# Designing a minibinder against a Paenibacillus DinB-like protein

The site on this DinB-like domain-containing protein from Paenibacillus posed a mixed chemical problem. Histidines and hydrophobic aromatic rings lay among charged side chains and polar loops, so a binder had to cover nonpolar surface while leaving polar groups with partners or access to water.

Target sequence: MNVDKTINEYEQFCKWTATLHRLSDIDWHSQVKEGKASIAEIIAHLRNWDLHLINVVIPSIKKGEGMVFPDFDSFNTKAYGYAKSGISKDQLLQEFSSDRMRLINILREMKTEDVLLEVTANGARDCPNTGTPYSLLYIIHEFSEHDEHHKKQILNFLT

Starting binder, 87 residues: RKLSVMAFMGALNQPPVTAEEAKEALAEVRRLIRELEEDPARAEEIAARIREPLRSLAAYFAAGNDFSIFSEEELEELQDLFYDYLV

All structures here were modelled, and every effect on binding was predicted from them rather than measured. Each variant was compared with the incumbent, the best design so far.

## Tryptophan in place of Tyr83

Tryptophan in place of Tyr83, in binder helix 4, sent computed binding sharply up. Tyrosine had rested against target His146 and His149; the broader indole kept both and reached Glu145, probably covering that helix more fully. Although some contacts near the binder's N terminus were lost, this variant became the incumbent.

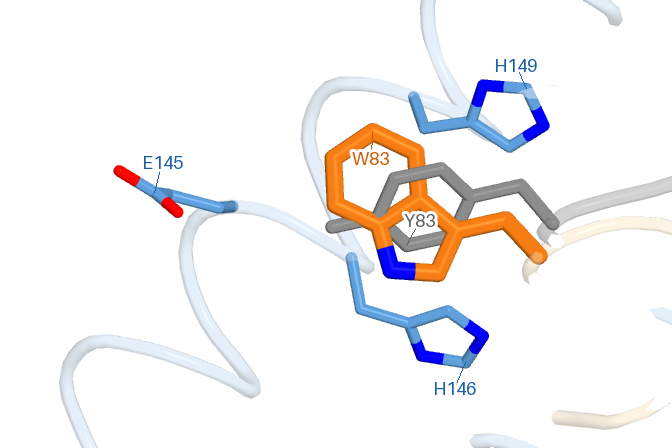
Tryptophan (orange) in place of Tyr83 (gray), with target Glu145, His146 and His149 (blue). Only one of the repeated predictions is pictured each time, with dashes for its possible hydrogen bonds; the text follows the consensus of the predictions, so the two can differ.

## Phenylalanine in place of Leu3, leucine in place of Met6

With phenylalanine in place of Leu3 and leucine in place of Met6, computed binding went down. Binder loop position 3 only grazed target Asn129 either way. In helix 1, leucine kept methionine's contacts with target Glu142 and Phe143 but lost Phe69. Neither replacement could be blamed alone, and the pair was dropped.

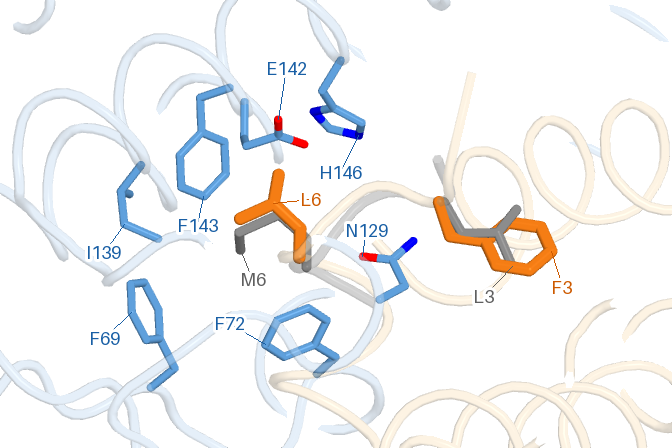
Phenylalanine in place of Leu3 and leucine in place of Met6, with target Phe69, Asn129, Glu142 and Phe143.

## Isoleucine in place of Leu86

Computed binding held steady with isoleucine in place of Leu86. Both isomers, in binder helix 4, merely brushed target Phe72 and Asn76, which may explain why branching mattered little. Leucine stayed.

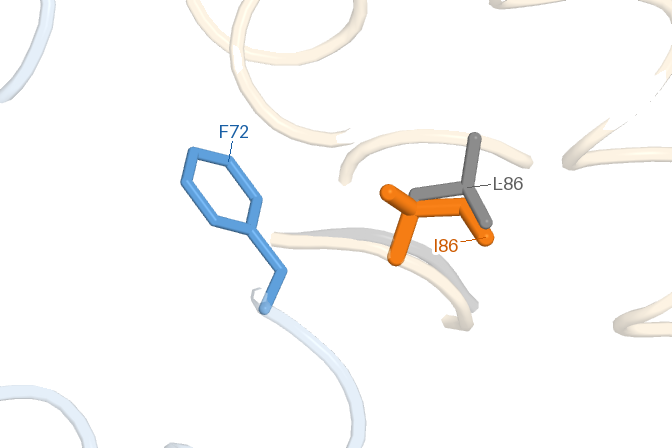
Isoleucine in place of Leu86, with target Phe72.

## Lysine in place of Arg51

Lysine in place of Arg51, in binder helix 3, moved computed binding up and was carried forward. Both cations formed a salt bridge with target Asp73, so that pairing did not explain the gain. Shifts elsewhere may have contributed, including a new backbone hydrogen bond between binder Arg1 and target Asn129.

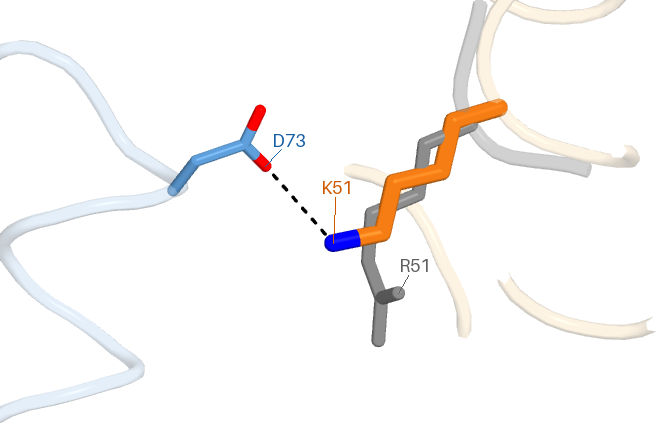
Lysine in place of Arg51, with target Asp73.

## Serine in place of Val5

Serine in place of Val5, in binder helix 1, left computed binding about level. Valine had packed against target Tyr134, Tyr138 and Glu142. Serine lost Tyr138, met Cys127 and added hydrogen bonds to Tyr134 and Glu142. Polar gains plausibly offset lost nonpolar contact, and the incumbent kept valine.

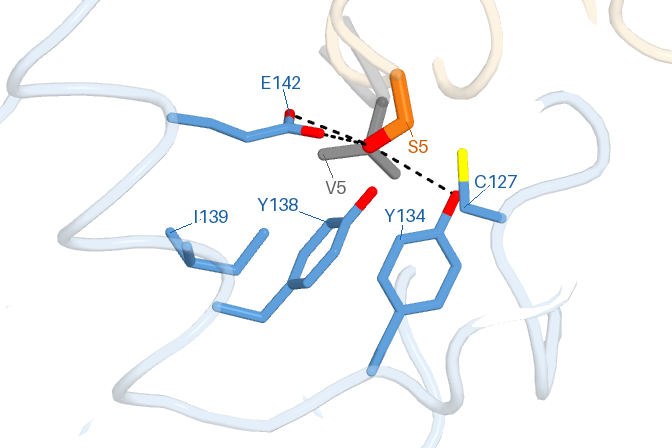
Serine in place of Val5, with target Cys127, Tyr134, Tyr138 and Glu142.

## Isoleucine in place of Leu3

Computed binding went down with isoleucine in place of Leu3, so leucine remained. Neither loop residue made much contact with target Asn129. The cost may have been indirect: binder Arg1 lost its backbone hydrogen bond to that asparagine, and binder Met9 its packing against target Asn122.

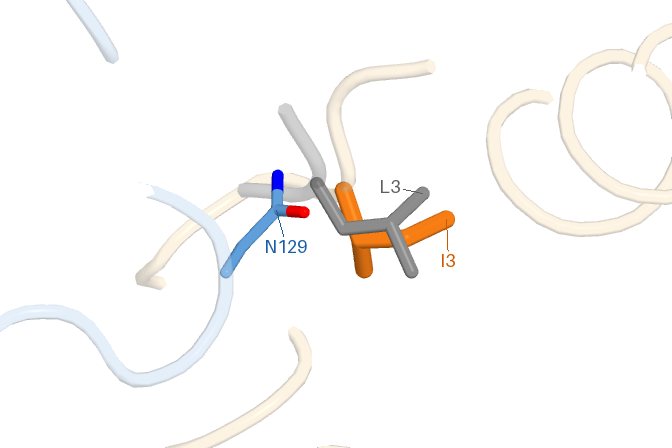
Isoleucine in place of Leu3, with target Asn129.

## Phenylalanine in place of Trp83

Phenylalanine in place of Trp83 drove computed binding far down. Like tyrosine earlier, it touched target His146 and His149 but missed Glu145. Both single rings fared much worse than tryptophan, suggesting that this helix 4 position needed the indole's reach. Tryptophan was retained.

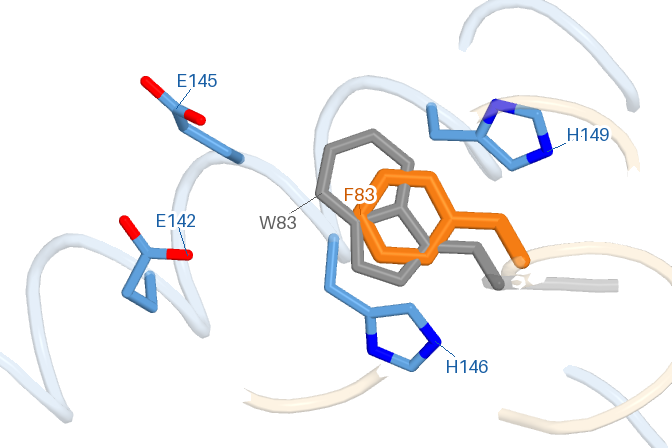
Phenylalanine in place of Trp83, with target Glu145, His146 and His149.

## Alanine in place of Gly10

Alanine in place of Gly10 made little difference to computed binding. The added methyl in binder helix 1 settled against target Phe72, which glycine had scarcely reached. An extra contact thus did not guarantee a gain, and glycine stayed.

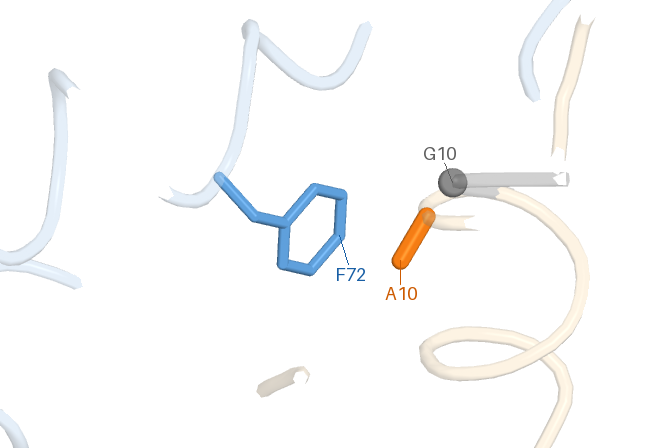
Alanine in place of Gly10, with target Phe72.

## Lysine in place of Arg55

With lysine in place of Arg55, in binder helix 3, computed binding went down, and arginine was kept. Either residue formed a salt bridge with target Asp73. The same exchange had helped at binder position 51, so local geometry presumably mattered beyond charge, though the contacts did not show how.

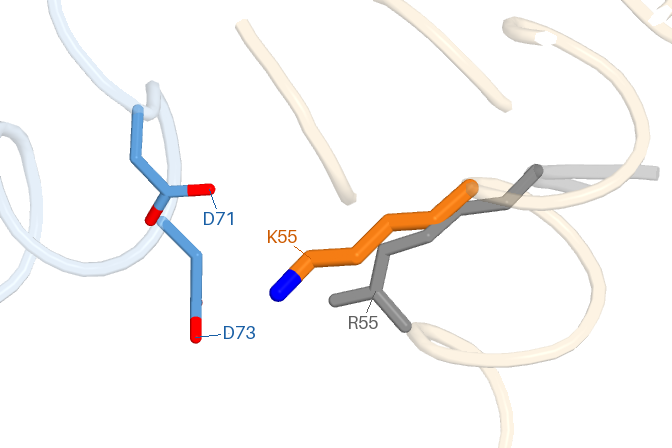
Lysine in place of Arg55, with target Asp71 and Asp73.

## Methionine in place of Ala62, serine in place of Phe67

Methionine in place of Ala62, together with serine in place of Phe67, brought computed binding down. In binder helix 3, methionine, like alanine, hardly met target Pro128. The small loop serine gave up phenylalanine's packing against target Asn129, a possible but unisolated cause. Both replacements were discarded.

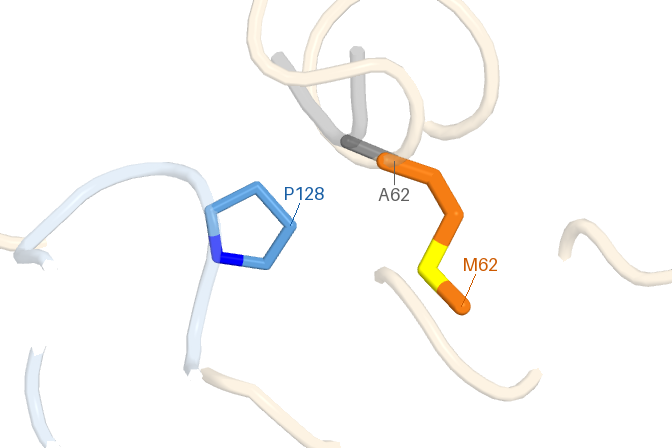
Methionine in place of Ala62, with target Pro128.

## Valine in place of Ala62, methionine in place of Leu86

Computed binding went steeply down with valine in place of Ala62 and methionine in place of Leu86. Binder position 62 still skimmed target Pro128, while position 86 stayed marginally in touch with target Phe72 and left Asn76. Such small changes did not explain so large a loss. The incumbent stood.

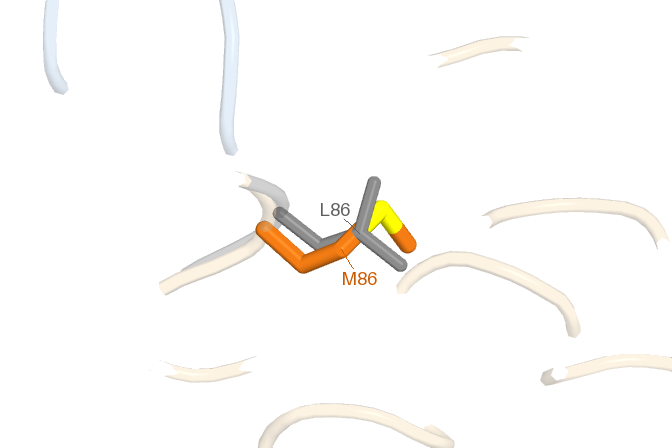
Methionine in place of Leu86, with no target residue near enough to be drawn.

## Leucine in place of Met6, isoleucine in place of Met9

Leucine in place of Met6 and isoleucine in place of Met9, both in binder helix 1, took computed binding up and entered the incumbent. Leucine kept target Phe143 and gained Glu142, relinquishing Trp49, Phe69 and Phe72. Isoleucine kept target Ala121 and Asn122, traded Phe72 for Phe69 and Tyr134, and added a backbone hydrogen bond to Asn122. Branched side chains, less flexible than methionine, may have fitted this patch better, but neither replacement was tested alone.

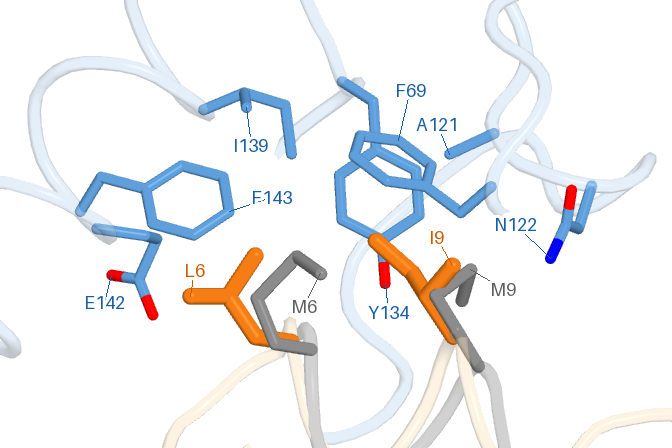
Leucine in place of Met6 and isoleucine in place of Met9, with target Phe69, Ala121, Asn122, Tyr134, Glu142 and Phe143.

## Phenylalanine in place of Lys2, alanine in place of Val87

With phenylalanine in place of Lys2 and alanine in place of Val87, computed binding went far down. Binder loop position 2 exchanged a faint contact with target Glu142 for one with Asn129. At the binder's C terminus, alanine lost valine's packing against target Phe72 and His146, and its backbone hydrogen bonds moved from target Trp49 and Asn76 to His45 and His146. Lost bulk, lost charge or both could have been responsible; neither replacement was kept.

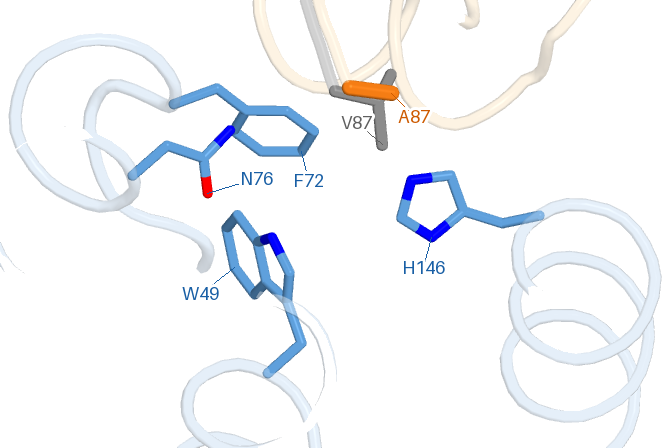
Alanine in place of Val87, with target Trp49, Phe72, Asn76 and His146.

## Leucine in place of Phe67

Leucine in place of Phe67 left computed binding essentially unchanged. Both lay against target Asn129, suggesting that this binder loop did not require an aromatic ring. The incumbent retained phenylalanine.

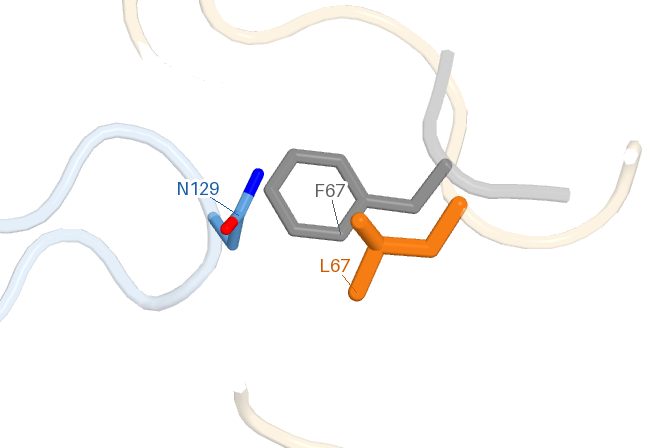
Leucine in place of Phe67, with target Asn129.

## Tryptophan in place of Phe8, phenylalanine in place of Asp84

Tryptophan in place of Phe8 and phenylalanine in place of Asp84 pushed computed binding sharply down and were dropped. In binder helix 1, tryptophan added target Cys127 and Asn129 to an existing Pro128 contact. In helix 4, phenylalanine lay against target Lys36 and Gln153 but forfeited aspartate's salt bridge to Lys36 and hydrogen bonds to His149 and Gln153. Losing that polar network seemed the likelier cause, although the replacements were not separated.

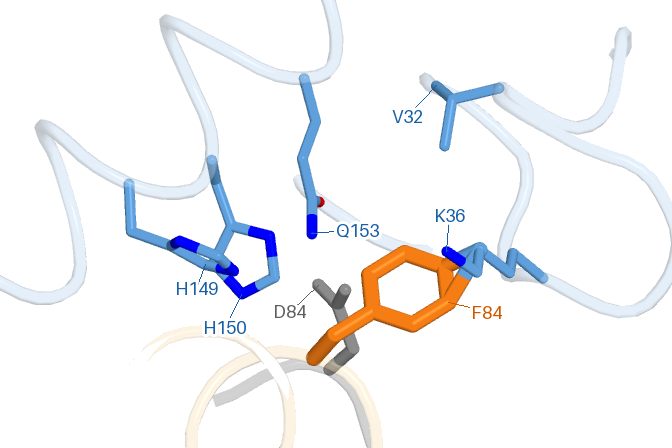
Phenylalanine in place of Asp84, with target Lys36, His149 and Gln153.

## Asparagine in place of Asp80

Computed binding hardly moved with asparagine in place of Asp80, in binder helix 4. Acid and amide both rested against target His149, so the charge appeared dispensable. Aspartate stayed.

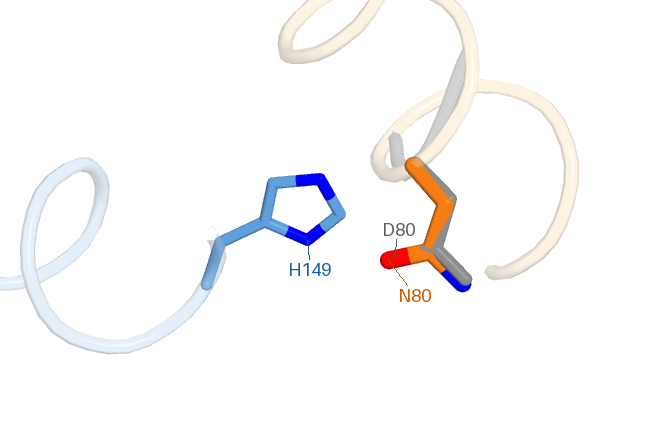
Asparagine in place of Asp80, with target His149.

## The final design and what the target favored

The best design carried Leu6, Ile9, Lys51 and Trp83, and its computed binding was far above that of the start, with a confidently predicted interface.

Final sequence: RKLSVLAFIGALNQPPVTAEEAKEALAEVRRLIRELEEDPARAEEIAARIKEPLRSLAAYFAAGNDFSIFSEEELEELQDLFWDYLV

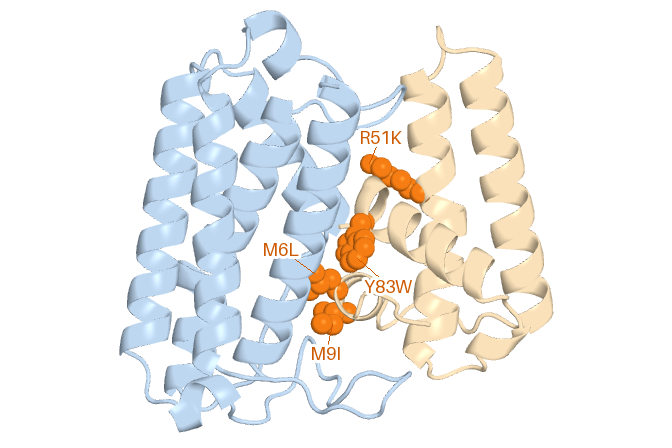
The final complex, with the target pale blue, the binder pale orange and side chains that differ from the start as orange spheres.

Binder helices 1 and 4 carried most of the interface. On helix 4, the predictions favored tryptophan at 83, spanning target Glu145, His146 and His149. They also favored designs that kept binder Asp84 paired with target Lys36, and the binder's terminal Val87 against target Phe72 and His146. On helix 1, they favored branched hydrophobic residues at 6 and 9 together, facing target Phe143, Phe69 and Tyr134, while position 5 accepted valine or serine. Opposite target Asp73, they preferred lysine at binder position 51 but arginine at 55, and loop position 67 accepted phenylalanine or leucine.

The predictions argued against a single ring at binder position 83 and isoleucine at 3. More tentatively, since the evidence came from paired replacements, they disfavored a hydrophobic residue at 84, small side chains at 67 or 87, and added bulk at 62.